# Design review: an Fv against a Rhizobium protein

The target is an arginyl tRNA synthetase N-terminal domain-containing protein from Rhizobium.

Target sequence (residues cited without a prefix): MSVKSAALAALASAYKLNGLEAAPSVVRSTKPEFGDLQCNDMMPLAKAAGKTARELAASVATAAHHDVFEDVSVAGPGFLNFRLSNETIAQRRQLCWEIPR

Starting Fv (heavy chain H: and light chain L:, each numbered sequentially): VH: EVKLVESGPELKKPGETVKISCKASGFTSTDGMINWVKQAPGKGLKWMGWIDLDTGKPTYADDFKGRFAFSLETSASTAYLQINNLKNEDTATYFCARNEYYTDNFEYWGQGTTLTVSS VL: DIVMTQAPATLSVTPGDRVSLSCRASQSIGRQLYWYQQKSHESPRLLLKYASTRLSGIPSRFSGSGSGSDFTLTINSVEPEDVGMYYCQNAFSLPLTFGGGTKLEIK

Every structure and outcome here is computed rather than measured, with binding predicted from a model's assessment of the interface.

## Step 1

Four mutations enter CDR-H3 and CDR-L3: E to N at position H:100, Y to H at H:101, F to G at L:92 and L to F at L:94. The original residues touch, respectively, F34; G76, P77 and F79; R54, A58 and V74; and R54.

The set is predicted to be tolerated without benefit, so it is not kept. Three replacements preserve their contacts, but L:G92 has no stable partner, and L:A91 loses its backbone hydrogen bond to R54. A new salt bridge from L:K49 to E33 may offset the losses.

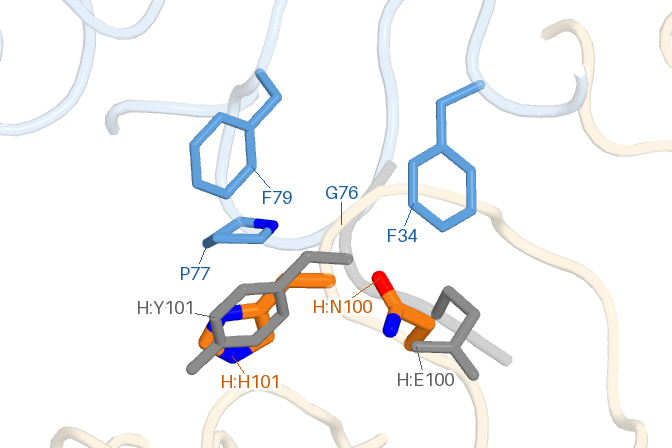
Y to H at H:101 and E to N at H:100, with old side chains gray, new ones orange, and target residues F34, G76, P77 and F79 blue. In every panel, a dashed line is a polar contact in that particular model; the description keeps to bonds found in a majority of the models.

## Step 2

The mutation is L to F at position L:96, where the CDR-L3 leucine only grazes R54.

The modelled interface improves, and L:F96 joins the parent sequence, the best design so far. The phenylalanine rests against R54, probably because its larger, flat side chain spans a gap that leucine leaves open.

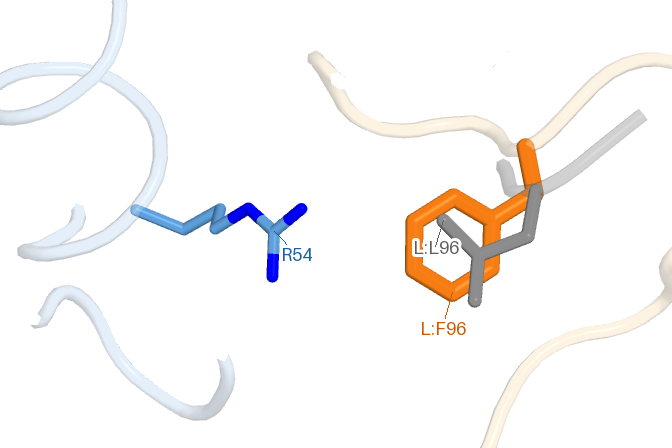
L to F at L:96, beside target residue R54.

## Step 3

Y to L at position H:102 replaces a CDR-H3 tyrosine that lies against F34 and F79 and hydrogen-bonds to N81 through its backbone.

Predicted affinity is essentially unchanged, and the parent sequence stands. Leucine keeps these contacts, suggesting that they do not require an aromatic ring. Elsewhere, L:R31 gains a salt bridge to D71 while L:Y50 lets go of R83.

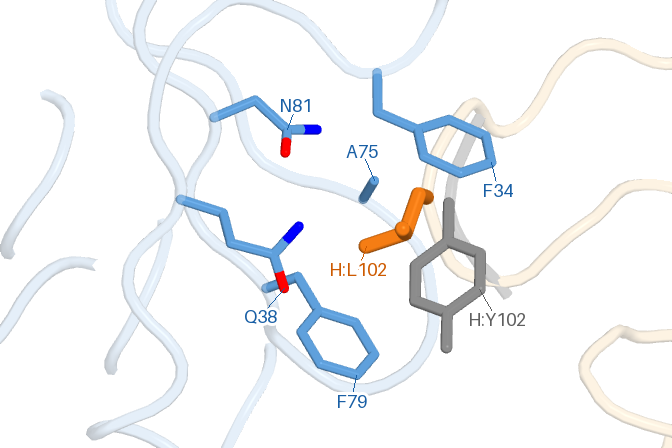
Y to L at H:102, among target residues F34, Q38, F79 and N81.

## Step 4

This step combines M to Q at position H:33, Y to S at H:102, F to L at L:92 and L to N at L:94. H:M33 touches G76, H:Y102 covers F34 and F79, L:F92 meets R54, A58, A61 and V74, and L:L94 leans on R54.

The modelled interaction gets much weaker, and the set is dropped. No reliable binding arrangement emerges, so new contacts cannot be read. Making three packing residues small or polar plausibly removes too much hydrophobic surface.

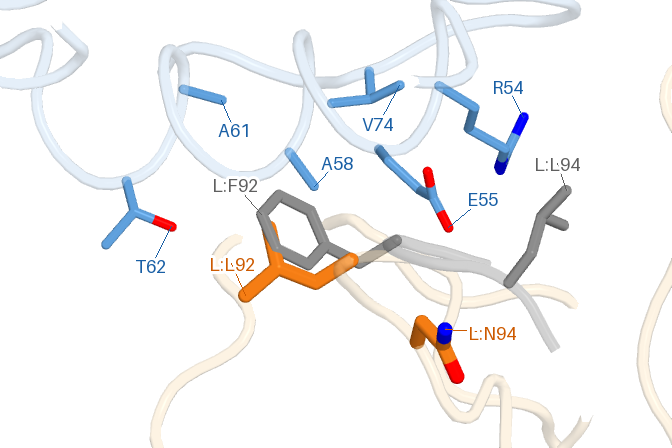
F to L at L:92 and L to N at L:94, with target residues R54, A58, A61 and V74.

## Step 5

The mutations are Y to F at position H:102, D to T at H:104 and A to I at L:91. H:Y102 contacts F34, F79 and N81. H:D104 forms a salt bridge with R54, touches A75 and hydrogen-bonds to the G76 backbone, while the L:A91 backbone also bonds to R54.

The combination is predicted to be severely damaging and is discarded. The Fv's placement becomes uncertain. Losing the charge partner of R54 is a likely cause, although the bulkier isoleucine could also crowd that site.

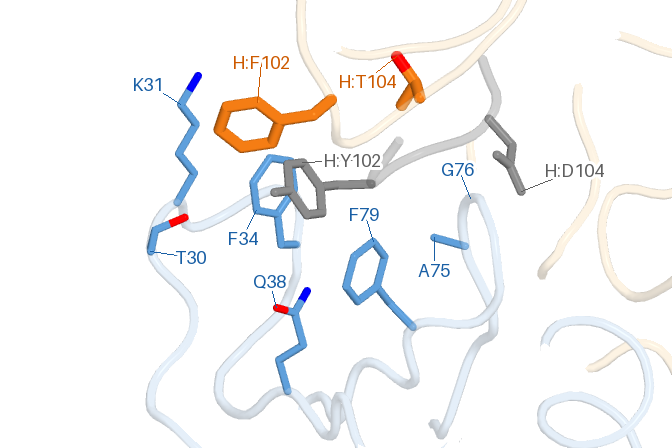
Y to F at H:102 and D to T at H:104, overlaid on the parent pose near target residues F34, A75, G76 and F79.

## Step 6

F to N at position L:92 changes a residue whose ring covers A58, A61 and V74 and whose backbone bonds to R54.

This is expected to reduce affinity, so phenylalanine stays. Asparagine only brushes R54 and V74, and its short polar side chain seems a poor match for this nonpolar patch. Glycine is tolerated here in step 1, but accompanying mutations may compensate in that case.

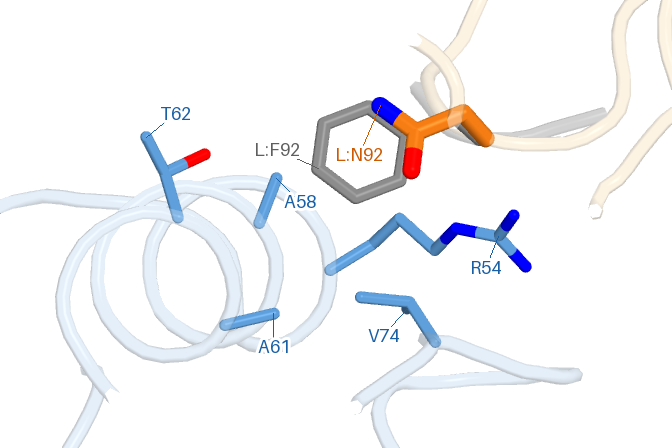
F to N at L:92, facing target residues R54, A58, A61 and V74.

## Step 7

M to D at position H:33 accompanies F to L at both L:92 and L:96. The methionine touches G76, L:F92 sits over A58, A61 and V74, and both phenylalanines contact R54.

The variant is far inferior by the score and is set aside. With no dependable pose, the cause is unclear: smaller side chains may loosen the CDR-L3 packing, or aspartate may be costly to bury beside G76.

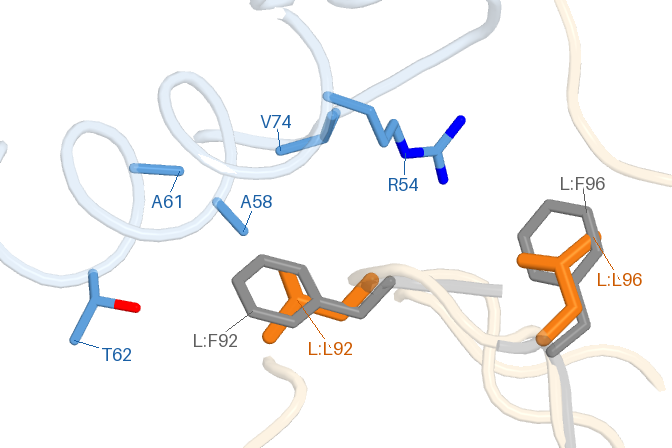
F to L at L:92 and L:96, overlaid on the parent pose with target residues R54, A58, A61 and V74.

## Step 8

Y to R at position H:102 again replaces the tyrosine that contacts F34, F79 and N81.

The modelled interaction gets stronger, and H:R102 is carried forward. Arginine retains those contacts, lies against Q38 and adds a hydrogen bond to N40. Its aliphatic stem apparently supplies the packing, as leucine does in step 3, while its guanidinium group reaches an extra polar partner.

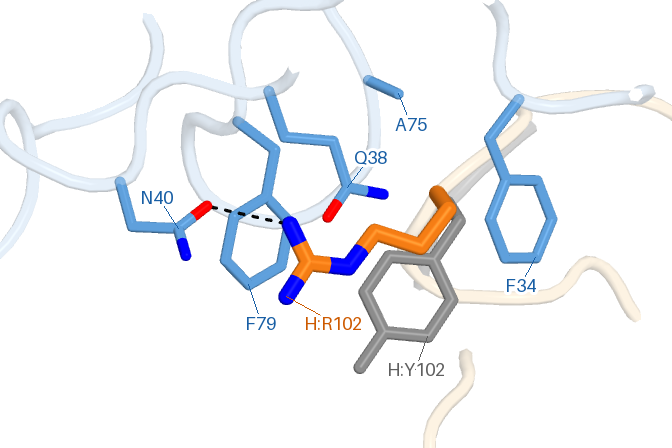
Y to R at H:102, among target residues F34, Q38, N40 and F79.

## Step 9

Here the mutations are D to N at position H:52, R to K at L:31 and L to Y at L:94. H:D52 has no lasting target contact, L:R31 pairs with E70 and touches D71, and L:L94 rests on R54.

The modelled interface deteriorates sharply, leaving the parent sequence in place. The predicted complex is too uncertain to explain why. Two mutations look conservative, but lysine has less reach than arginine, and H:D52 might support its loop. Tyrosine also adds bulk near R54.

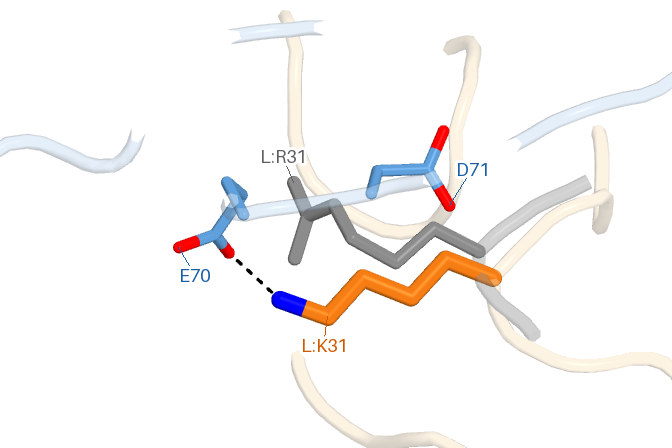
R to K at L:31, near target residues E70 and D71.

## Step 10

This step makes E to L at position H:100, R to E at H:102, L to I at L:94 and F to W at L:96. H:E100 skims F34, H:R102 engages F34, Q38, N40, F79 and N81, and both light-chain residues flank R54.

Together they are expected to reduce affinity greatly, and none is retained. The Fv finds no convincing position. Charge reversal at H:102 and an oversized ring at L:96 are both plausible causes.

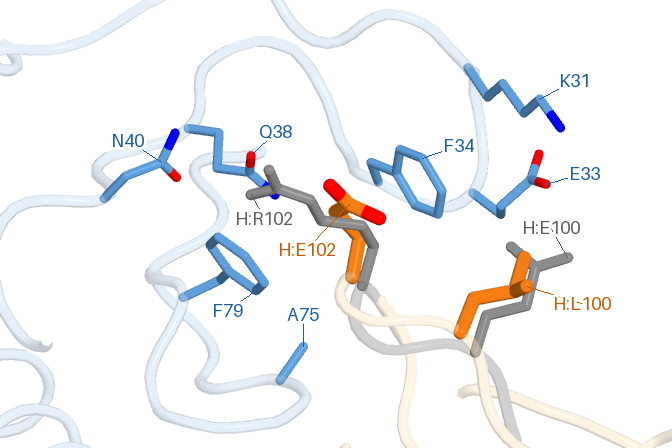
R to E at H:102 and E to L at H:100, with target residues K31, E33, F34, Q38 and N40.

## Step 11

CDR-H3 receives E to Q at position H:100, R to E at H:102 and D to N at H:104. H:E100 lies at the edge of F34, H:R102 spans the site around F34 and N40, and H:D104 links R54 with A75 and G76.

The modelled interaction is far weaker, and the parent sequence is unchanged. No trustworthy contacts emerge. Glutamate cannot donate hydrogen bonds as arginine does, and asparagine cannot form a salt bridge, so either could contribute.

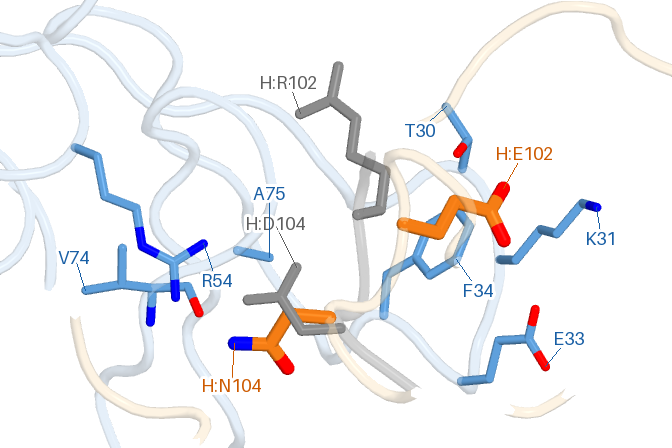
R to E at H:102 and D to N at H:104, overlaid on the parent pose near target residues E33, F34, R54 and A75.

## Step 12

D to S at position H:54 comes with T to N at H:103 and Y to M at L:50. H:D54 makes no persistent contact, H:T103 touches F34, and L:Y50 lies against R83 and hydrogen-bonds to it.

This variant is superior by the score and becomes the parent sequence. H:S54 remains off the target, H:N103 still meets F34, and L:M50 only grazes D71 and S73. L:R31 switches its salt bridge from E70 to D71 and approaches the like-charged R83. These contacts do not readily explain the gain.

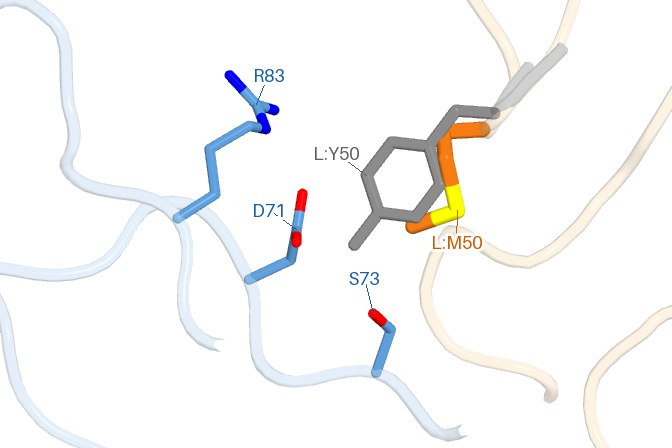
Y to M at L:50, with target residues D71, S73 and R83.

## Step 13

The light chain takes R to H at position L:31, M to N at L:50 and F to E at L:96. Beforehand, L:R31 pairs with D71, L:M50 brushes D71 and S73, and L:F96 presses against R54.

The modelled interface deteriorates, and the mutations are not adopted. L:E96 forms a salt bridge with R54, but L:H31 scarcely reaches E70 and D71, and L:N50 has no stable partner. The new ion pair apparently cannot repay the lost ring packing and D71 bridge.

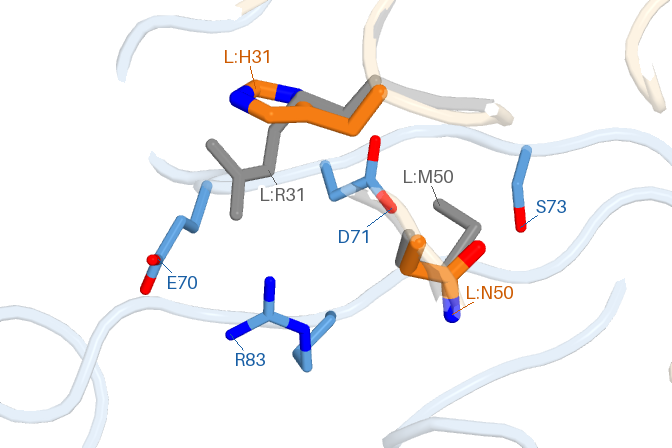
R to H at L:31 and M to N at L:50, near target residues E70, D71, S73 and R83.

## Step 14

L to Y at position L:94 now appears alone, replacing the leucine against R54.

It is predicted to be damaging, so leucine remains. Tyrosine still contacts R54 and H:E100 gains a salt bridge to K31, but L:F92 loses V74. The larger side chain may shift CDR-L3. Since phenylalanine is tolerated within step 1, the hydroxyl or the surrounding residues may matter as much as size.

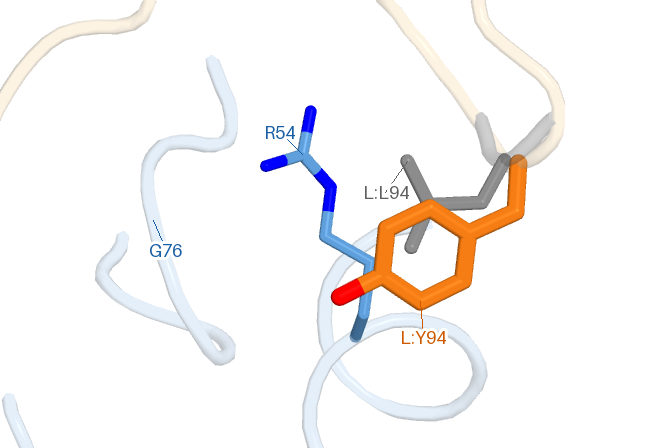
L to Y at L:94, with target residues R54 and G76.

## Step 15

The mutations are M to L at position H:33, Y to M at H:101, G to F at L:30 and S to R at L:93. H:M33 now touches P77, while H:Y101 covers P77 and F79 and shares a backbone hydrogen bond with G76. L:G30 has no regular contact, and L:S93 just reaches R54.

The set is expected to enhance affinity, and all four enter the parent sequence. L:F30 settles against T62 and H65, L:R93 against A58, and H:L33 against G76. H:M101 keeps P77 and F79 without the backbone bond. The wider light-chain footprint is a likely reason, though no mutation is isolated.

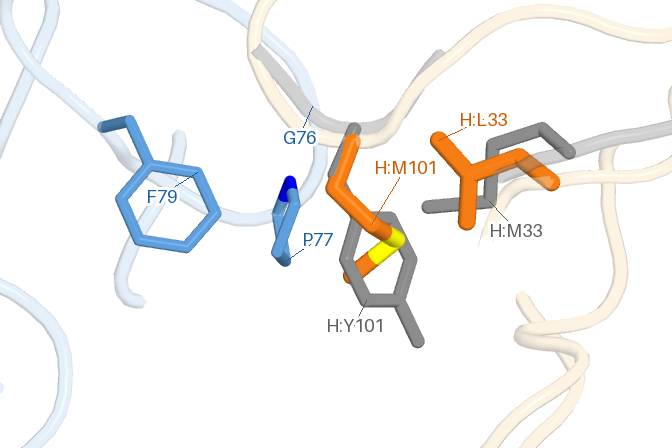
Y to M at H:101 and M to L at H:33, beside target residues G76, P77 and F79.

## Step 16

Two reversions, M to Y at position H:101 and R to S at L:93, join R to G at H:102 and N to G at H:103. The outgoing heavy-chain residues together contact F34, Q38, N40, P77, F79 and N81, and L:R93 touches A58.

The modelled interface deteriorates greatly, and the parent sequence is retained. H:Y101 keeps P77 and F79, and the H:G102 backbone bonds to Q38 and N81, but H:G103 hardly meets F34 and L:S93 disengages. The paired glycines probably sacrifice packing and make CDR-H3 too flexible.

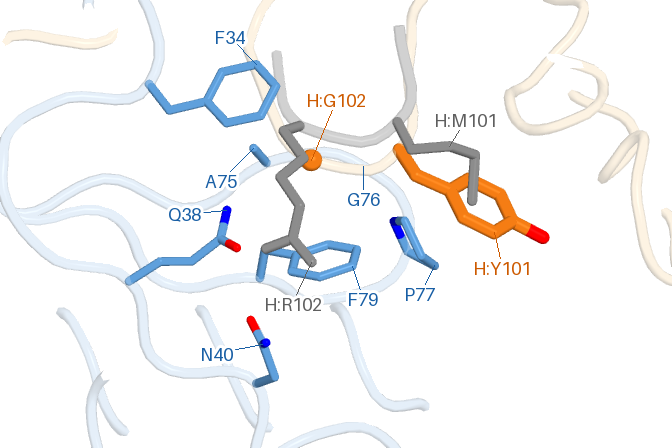
R to G at H:102 and M to Y at H:101, among target residues F34, Q38, N40, P77 and F79.

## The resulting design

The best design comes from step 15, includes the mutations of steps 2, 8 and 12, and is far superior to the start by the score.

Final sequence: VH: EVKLVESGPELKKPGETVKISCKASGFTSTDGLINWVKQAPGKGLKWMGWIDLSTGKPTYADDFKGRFAFSLETSASTAYLQINNLKNEDTATYFCARNEMRNDNFEYWGQGTTLTVSS VL: DIVMTQAPATLSVTPGDRVSLSCRASQSIFRQLYWYQQKSHESPRLLLKMASTRLSGIPSRFSGSGSGSDFTLTINSVEPEDVGMYYCQNAFRLPFTFGGGTKLEIK

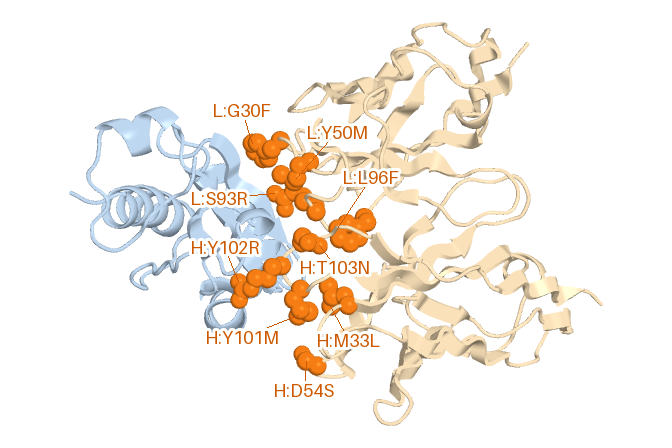
The whole final complex, with the target pale blue, the binder pale orange and side chains that differ from the start as orange spheres.

## What this target wants

The predictions favor surrounding R54 with both charge and packing: aspartate at H:104, the backbone of L:A91, leucine at L:94 and phenylalanine at L:96. The benefit of L:F96 is seen in isolation, whereas the case for H:D104 rests on its contacts and on combined mutations.

At F34 and F79, they favor a long side chain at H:102, ideally arginine, which also hydrogen-bonds to Q38 and N40. Hydrophobic residues at H:33, H:50 and H:101 cover the G76 and P77 loop.

On the light chain, the preferred design places phenylalanine at L:92 over A58 and V74, glutamine at L:32 on the V74 backbone and arginine at L:31 by D71. L:F30 and L:R93 extend the contact across A58, T62 and H65, though their support comes from a grouped change.

The predictions disfavor asparagine at L:92 and tyrosine at L:94 individually. Combinations that put glutamate at H:102, remove the H:104 charge, make H:33 polar or strip H:102 and H:103 to glycine are also expected to bind much more weakly.